# Nanobody variants against a DUF6504 domain-containing protein

The target is a DUF6504 domain-containing protein from unclassified Austwickia.

Target sequence: MRCMNEPIAVVLDEDVPVAFTWRGRSYVVREVLDHWRERRAWWRTALEAGDLVAEDLEERVWRVAASPGRALATGVYDLGRSRAWRLVRIAD

Starting nanobody, numbered sequentially along the chain: QVQLQESGGGLEQAGDSLRLSCAASGLTFSDYISGWFRQAPGKEREFVAYISWDTGFTYYTNSVKGRFTISRDNAKNTVYLQMNSLKPEDTAVYYCARATLTGTLNSPGGYDYWGQGTQVTVSS

Predicted starting complex, target first:
Amino acid sequence: MRCMNEPIAVVLDEDVPVAFTWRGRSYVVREVLDHWRERRAWWRTALEAGDLVAEDLEERVWRVAASPGRALATGVYDLGRSRAWRLVRIAD
Amino acid sequence: QVQLQESGGGLEQAGDSLRLSCAASGLTFSDYISGWFRQAPGKEREFVAYISWDTGFTYYTNSVKGRFTISRDNAKNTVYLQMNSLKPEDTAVYYCARATLTGTLNSPGGYDYWGQGTQVTVSS
């Protein structure tokens, strides 16, 4: 798993991710593999912001199998939601 | 400054077709996501469709699937909404919108830029 902290835009169907956009590329969620809540590491968030801790210390994470655009190959992505959506981790 | 302008609204009869356009001007980036929303009198603005810039991936609200088609012309920096088989419940002000990086794309809060709207009225 490679850790990330990048913004994403997400499409929800009944509060479940069905697609997302990352770095301007759209991904289709093929399957939701798991979902849980995580506490964010407050010290890492404070360091990255240079001063203050991010407002949210907990986020809901969806682990999804998704493919970019119309591609057949899928990757595994952890999508995190607190007040905003971010890409948390990428696996292959 | 990004400016969005919808056009093509009007009065139609049920079963008719109508094509809306959304032209953008000002600063443009290749990574825009374009969406259409609508707002009927006394109701909240609701999601209709979006299209991604890169792959042209589309997503539609259930009530318009199979009847509406979102498309784009990147050379003209324009997004279209083709509305077929119009119904009286499609009556609304239609807004185009663009998002850059983050948010929920089937929610108004996921979009940074909005047009002024164009009225579509469908009589029975």
């Amino acid at each position: 798993m490679r850790c990330m902290n990048e913004p994403i835009a997400v499409v929800l169907d009944e509060d479940v991710p069905v697609a997302f956009t990352w770095r301007g590329r759209s991904y289709v969620v093929r399957e939701v593999l798991d979902h849980w809540r995580e506490r964010r590491a407050w010290w890492r968030t404070a360091l990255e912001a240079g001063d203050l801790v991010a407002e949210d210390l907990e986020e809901r994470v969806w682990r999804v199998a998704a493919s970019p655009g119309r591609a057949l190959a899928t990757g595994v992505y952890d999508l995190g939601r607190s007040r905003a959506w971010r890409l948390v981790r990428i696996a292959d | 400054q990004v400016q969005l302008q919808e056009s093509g609204g009007g009065l139609e009869q049920a079963g008719d077709s109508l094509r809306l356009s959304c032209a953008a001007s000002g600063l443009t980036f290749s990574d825009y996501i374009s969406g259409w929303f609508r707002q009927a009198p006394g109701k909240e603005r609701e999601f209709v469709a979006y299209i991604s810039w890169d792959t042209g991936f589309t997503y539609y609200t259930n009530s318009v699937k199979g009847r509406f088609t979102i498309s784009r012309d990147n050379a003209k920096n324009t997004v279209y909404l083709q509305m077929n088989s119009l119904k009286p419940e499609d009556t609304a002000v239609y807004y185009c919108a663009r998002a850059t990086l983050t948010g929920t794309l089937n929610s108004p809060g996921g979009y940074d830029y909005w047009g002024q709207g164009t009225q579509v009225t469908v009589s029975s």

All structures and binding effects here are computed, and no nanobody was made or tested.

## 1. Y59N and N106V

With Y59N and N106V, predicted affinity is much lower than for the starting nanobody, which remains the template. In the template, CDR2 Tyr59 rests against target Val11 and Val18, while CDR3 Asn106 touches Val11 and hydrogen-bonds to the Leu12 backbone. The variant cannot be placed reliably, possibly because asparagine covers less hydrophobic surface and valine has no polar group.

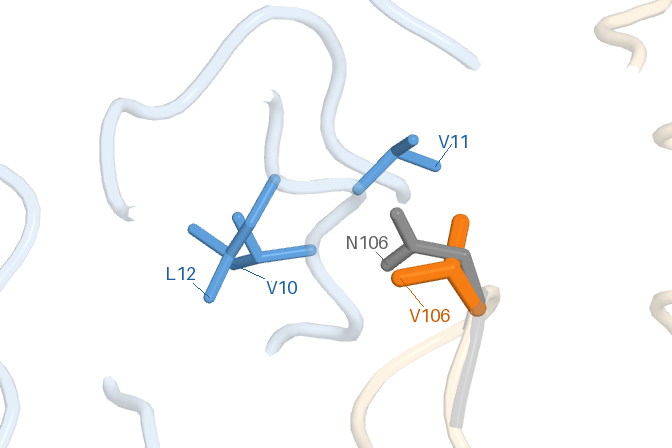
N106V near target Val10, Val11 and Leu12, overlaid on the template's pose, with the old side chain gray, the new one orange and target residues blue. Each close-up shows one of several predicted models, with close polar atoms joined by dashes; the text goes by what most predictions agree on, which may be fewer bonds.

## 2. Y50V and T102R

Y50V with T102R is predicted to destabilize the complex greatly. CDR2 Tyr50 normally contacts target Val11, and CDR3 Thr102 hydrogen-bonds to the backbone of target Ile8 and Trp85. No dependable binding geometry emerges. Valine may fall short of its partner, and arginine may be too long to reproduce threonine's bonds.

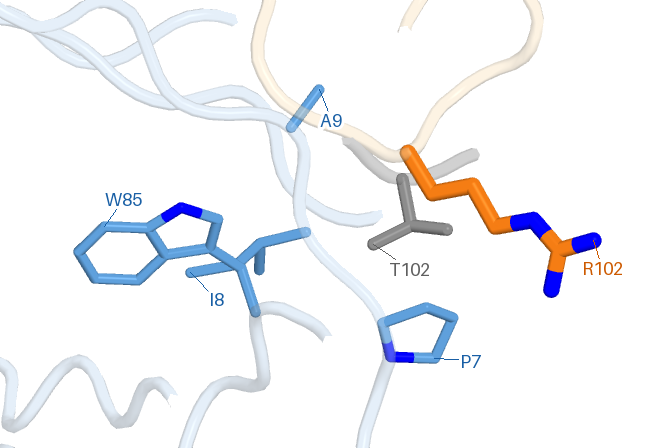
T102R beside target Pro7, Ile8, Ala9 and Trp85.

## 3. I33F, L101R and T102V

Combining I33F, L101R and T102V lowers predicted affinity. The template's CDR1 Ile33 touches target Thr21, and its Leu101 lies against target Pro7 while pairing backbones with Ala9. Valine keeps the shape of Thr102 without its hydroxyl, a plausible cost, but the variant's placement is uncertain and the added ring or charge could also matter.

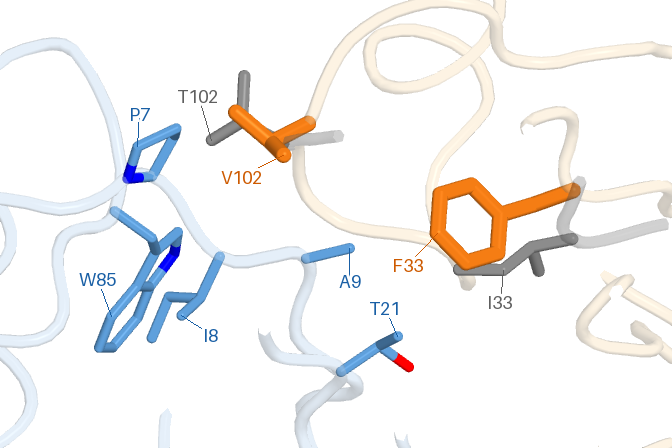
T102V and I33F with target Pro7, Ile8, Ala9, Thr21 and Trp85.

## 4. L101I and T102L

Predicted affinity falls sharply with L101I and T102L, and the model settles on no clear arrangement. Isoleucine moves a branch closer to the CDR3 backbone where it meets target Ala9. Leucine at 102 again removes the hydroxyl, so hydrophobic bulk may be a poor substitute beside target Ile8 and Trp85.

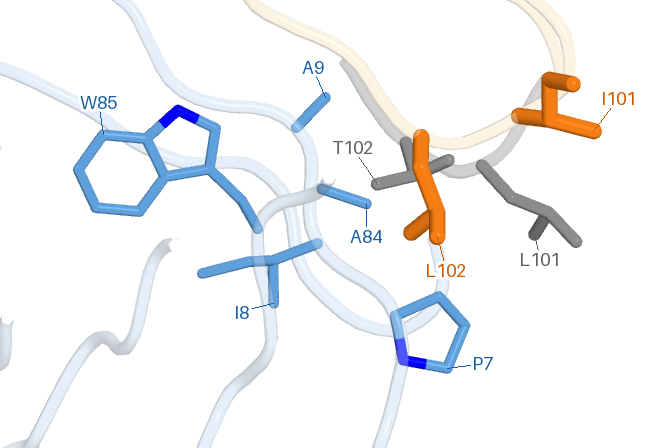
T102L and L101I near target Pro7, Ile8, Ala9 and Trp85.

## 5. F57H and L101V

F57H and L101V are together predicted to destabilize the complex. CDR2 Phe57 covers target Ala19, Ser26 and Val28, a mostly nonpolar patch that may suit histidine less well, and valine shortens the side chain that meets target Pro7. Without a trustworthy model of the variant, the effects cannot be separated.

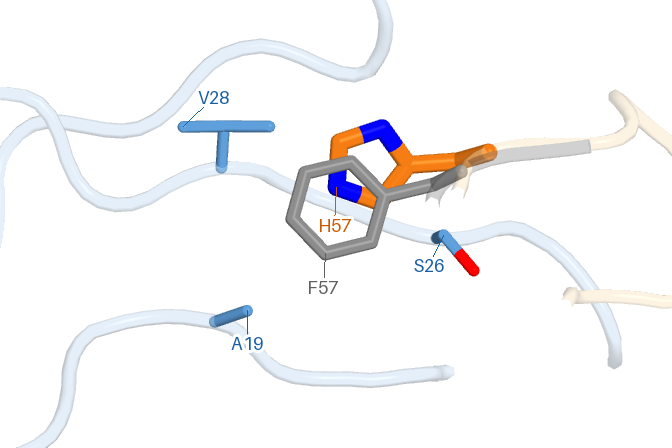
F57H beside target Ala19, Ser26 and Val28.

## 6. T102S and D112A

With T102S and D112A, predicted affinity is higher, and this variant becomes the template. Where Thr102 bonded to the backbone of target Ile8 and Trp85, Ser102 touches Pro7 and pairs its own backbone with Trp85. Binder Leu101 gains a backbone bond to target Ile8. CDR3 position 112 makes no lasting target contact either way. Closer strand pairing may explain the gain, though neither mutation is isolated.

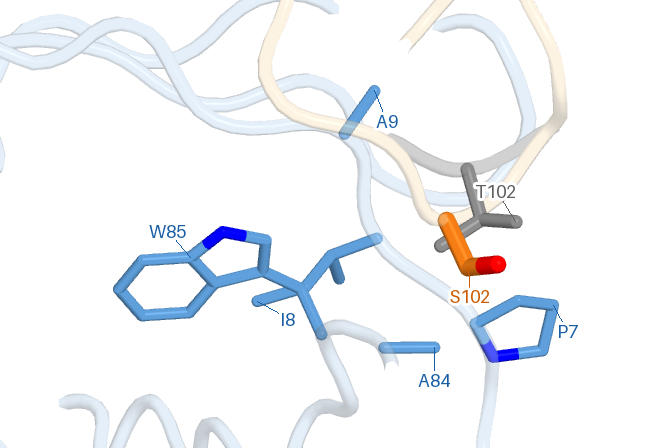
T102S among target Pro7, Ile8, Ala9, Ala84 and Trp85.

## 7. F57N, S102G and G103H

The combination of F57N, S102G and G103H is predicted to destabilize the complex severely. It removes the ring against target Ser26 and Val28 and the side chain against Pro7. It also adds bulk at binder Gly103, whose backbone bonds to target Val10. Crowding there could disrupt the pairing, although the new geometry is unresolved.

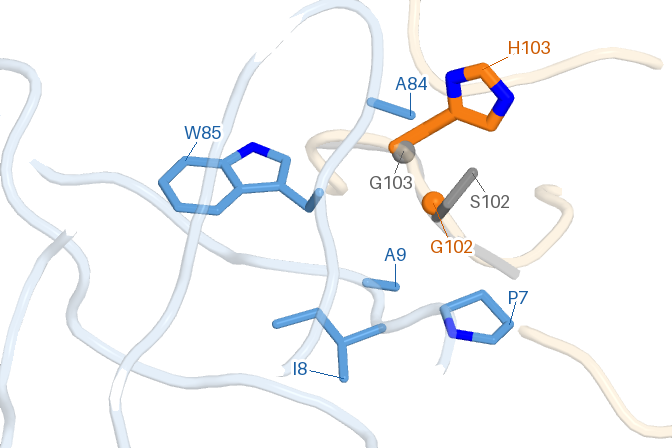
S102G and G103H near target Pro7, Ile8, Ala9 and Trp85.

## 8. S52T and L105N

S52T plus L105N gives much lower predicted affinity and no reliable placement. CDR2 Ser52 hydrogen-bonds to target Ser26, which threonine could in principle also do. CDR3 Leu105 lies across target Ala9, Val10 and Val11 and pairs backbones with Val10. A polar amide on this hydrophobic stretch seems the likelier problem.

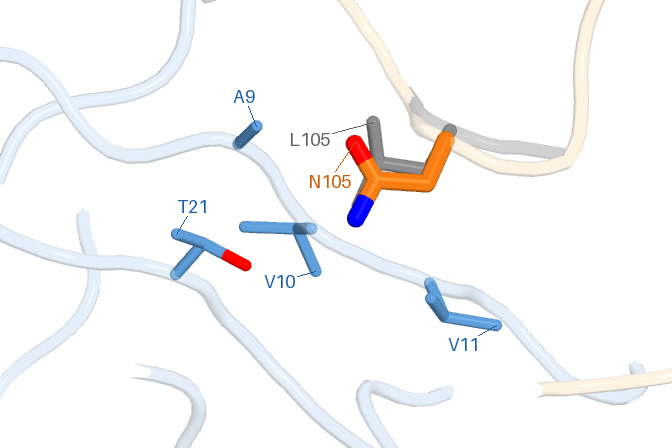
L105N near target Ala9, Val10, Val11 and Thr21, overlaid on the template's pose.

## 9. L101Y, S102W and T104K

For L101Y, S102W and T104K, predicted affinity is far lower. The template's Leu101 and Ser102 flank target Pro7, while its Thr104 touches target Leu12 and hydrogen-bonds to Trp85. Large rings and a long, charged lysine may overfill this closely paired CDR3 segment, but the model is too uncertain to locate a clash.

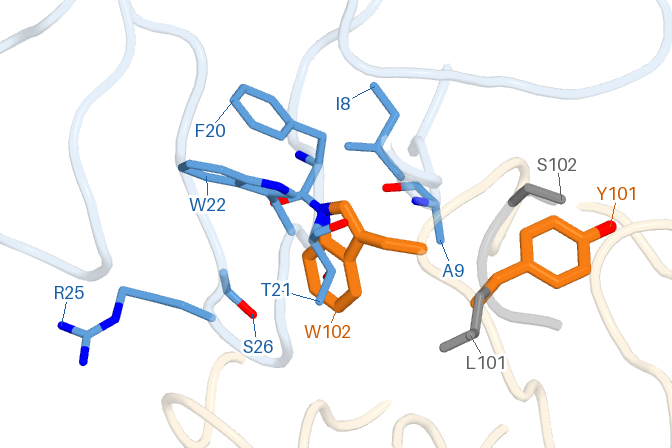
S102W and L101Y with target Ile8, Ala9, Phe20, Thr21 and Trp22, overlaid on the template's pose.

## 10. F57L, S102N and N106L

F57L, S102N and N106L are jointly predicted to destabilize the complex substantially, leaving its geometry undefined. Leucine at 57 stays hydrophobic but lacks the flat face that meets target Val28. Asparagine is bulkier than serine beside target Pro7, and leucine at 106 has no amide for the target's Leu12 backbone. Any of these could contribute.

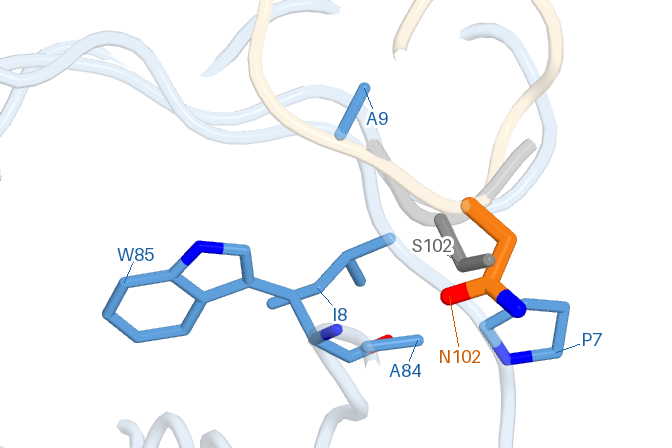
S102N beside target Pro7, Ile8, Ala9 and Trp85.

## 11. Y59F and G103F

Predicted affinity drops steeply with Y59F and G103F, and no convincing pose is found. Phenylalanine at 59 keeps the ring that meets target Val11 and Val18, losing only a hydroxyl. The more drastic change is at 103, where a ring may keep the binder's backbone from reaching target Val10.

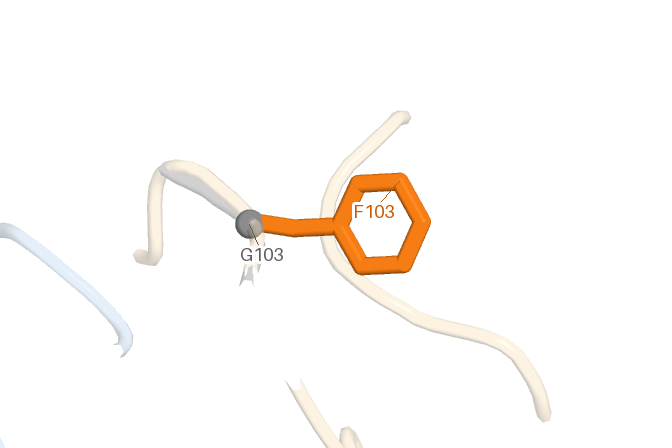
G103F, with no target residue close enough to be drawn.

## 12. F57N and S102T

Pairing F57N with S102T is predicted to destabilize the complex strongly, and the nanobody's position becomes uncertain. Threonine at 102 is the starting residue and already fits beside target Ile8 and Trp85. Suspicion therefore falls on asparagine at 57, a small polar replacement for the ring over target Ser26 and Val28.

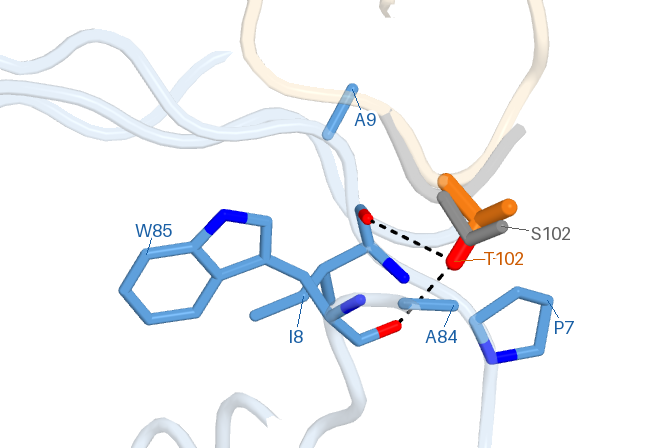
S102T near target Pro7, Ile8, Ala9 and Trp85.

## 13. T55S, L101P and S102T

T55S, L101P and S102T raise predicted affinity, making this variant the template. Pro101 gives up leucine's contact with target Pro7 but keeps the backbone bonds to Ile8 and Ala9, and its ring may stiffen CDR3 in a suitable shape. Thr102 retains serine's contacts, and CDR2 position 55 has no steady partner before or after.

Elsewhere, binder Tyr50 and Asp54 gain hydrogen bonds to target Thr21 and Ser26, respectively, and Phe57 shifts from Ser26 to Val11. Binder Ile33 and Ser52 lose their contacts. The gain belongs to the mutations as a set.

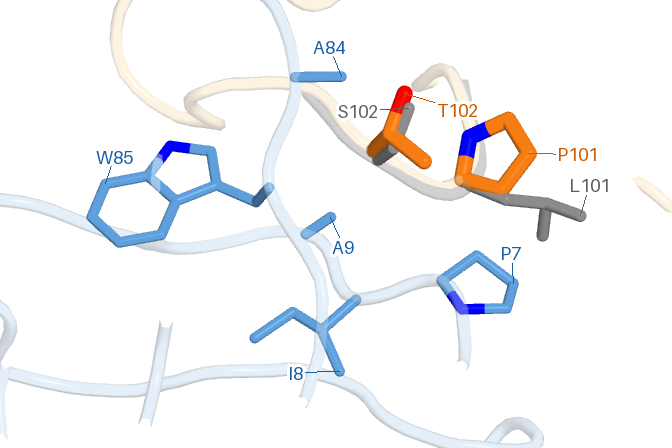
S102T and L101P with target Pro7, Ile8, Ala9 and Trp85.

## 14. L105I and N106K

With L105I and N106K, predicted affinity is much lower and the binding mode is unclear. Isoleucine is as hydrophobic as leucine, but its branching may fit target Ala9, Val10 and Val11 less well. Lysine may overshoot the target's Leu12 backbone, which the shorter Asn106 hydrogen-bonds to.

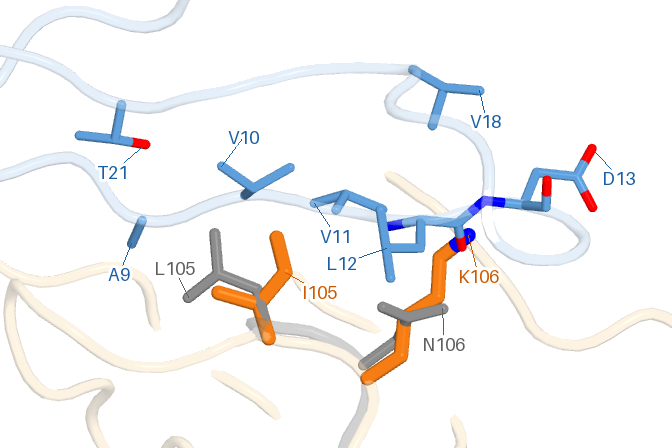
L105I and N106K near target Ala9, Val10, Val11, Leu12 and Asp13, overlaid on the template's pose.

## 15. Y59H and T102Y

Y59H with T102Y is predicted to destabilize the complex markedly. Tyr59 touches target Val11, Asp13 and Val18 and hydrogen-bonds to Asp13, whereas the shorter histidine reaches only Val11. Tyr102 keeps the backbone bond to target Trp85 but moves from Pro7 to Ala84. The new contacts of binder Tyr50, Asp54 and Phe57 from variant 13 disappear. Binder Ile33 meets target Thr21 and Trp53 bonds to Gly24, apparently without compensating.

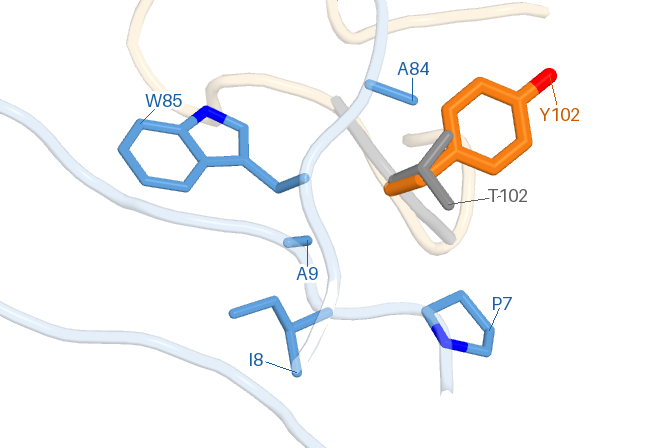
T102Y beside target Pro7, Ile8, Ala84 and Trp85.

## 16. D31T and T100G

D31T and T100G are predicted to stabilize the complex, and both enter the template. CDR1 position 31 stays without a steady target contact, and CDR3 position 100 only grazes target Ala9 as either residue. These contacts do not explain the gain, which may be indirect.

Binder Trp53 now hydrogen-bonds to the target's Gly24 backbone, Ser55 reaches Gly69, and Phe57 takes over Val18 from Tyr59. The bond from binder Tyr50 to target Thr21 is lost, as is the backbone pairing of Thr102 with target Trp85.

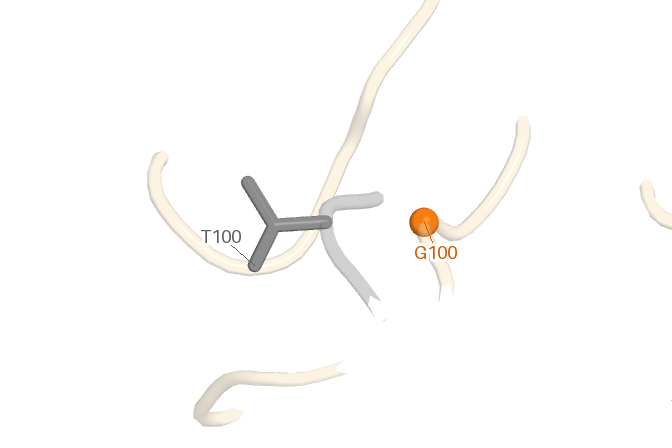
T100G, with no target residue near enough to be drawn.

## 17. S55Y and F57W

Introducing S55Y and F57W makes predicted affinity far lower, so the template stands. Tyr55 touches target Gly69, as serine does. Trp57 keeps target Val28 but leaves Val11, Val18 and Ala19 for the loop residues Gly69 and Arg70. Binder Tyr59 loses its hold on target Asp13, while Ile33 regains Thr21. The larger rings seem to trade a hydrophobic patch for less useful loop contacts.

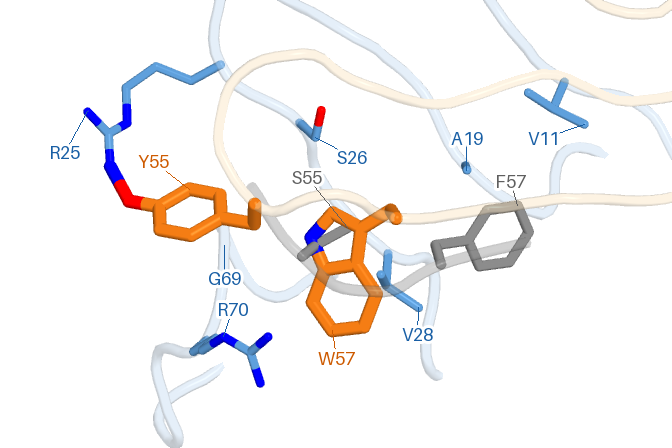
F57W and S55Y with target Val11, Ala19, Val28, Gly69 and Arg70.

## What the predictions favor

Variant 16 is the best design, with a confidently modelled interface and much higher predicted affinity than the starting nanobody. It carries D31T, T55S, T100G, L101P and D112A, with position 102 back at threonine.

Final nanobody: QVQLQESGGGLEQAGDSLRLSCAASGLTFSTYISGWFRQAPGKEREFVAYISWDSGFTYYTNSVKGRFTISRDNAKNTVYLQMNSLKPEDTAVYYCARAGPTGTLNSPGGYAYWGQGTQVTVSS

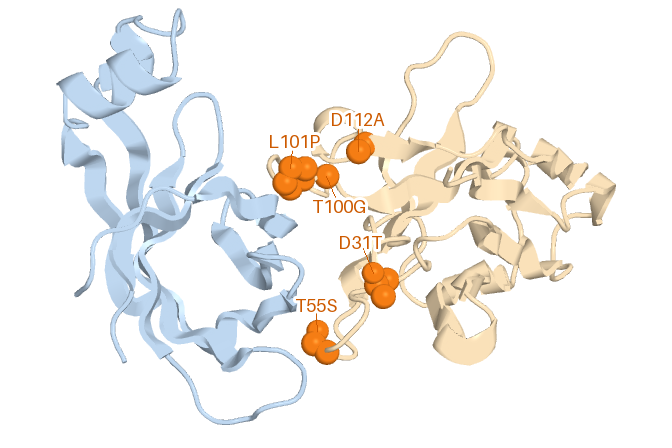
The final complex, with the target pale blue, the binder pale orange and side chains that differ from the start as orange spheres.

The predictions favor a CDR3 that pairs with the target strand from Ile8 to Leu12. Pro101, Gly103 and Leu105 supply the backbone bonds, and the leucine also covers target Ala9, Val10 and Val11. Compact polar side chains complete the fit: serine or threonine at 102 beside target Pro7, Thr104 bonding to Trp85, and Asn106 bonding to the Leu12 backbone.

In CDR2, they favor aromatic Tyr50, Phe57 and Tyr59 around target Val11, with Phe57 extending over Val18, Ala19 and Val28. Binder Trp53, Asp54 and Tyr59 add hydrogen bonds to target Gly24, Ser26 and Asp13, respectively.

They disfavor bulk at binder positions 102 and 103, long charged side chains along the paired segment, and the tested replacements for Phe57, Tyr59, Leu105 and Asn106. Every variant combines mutations, so these preferences for individual positions remain inferences.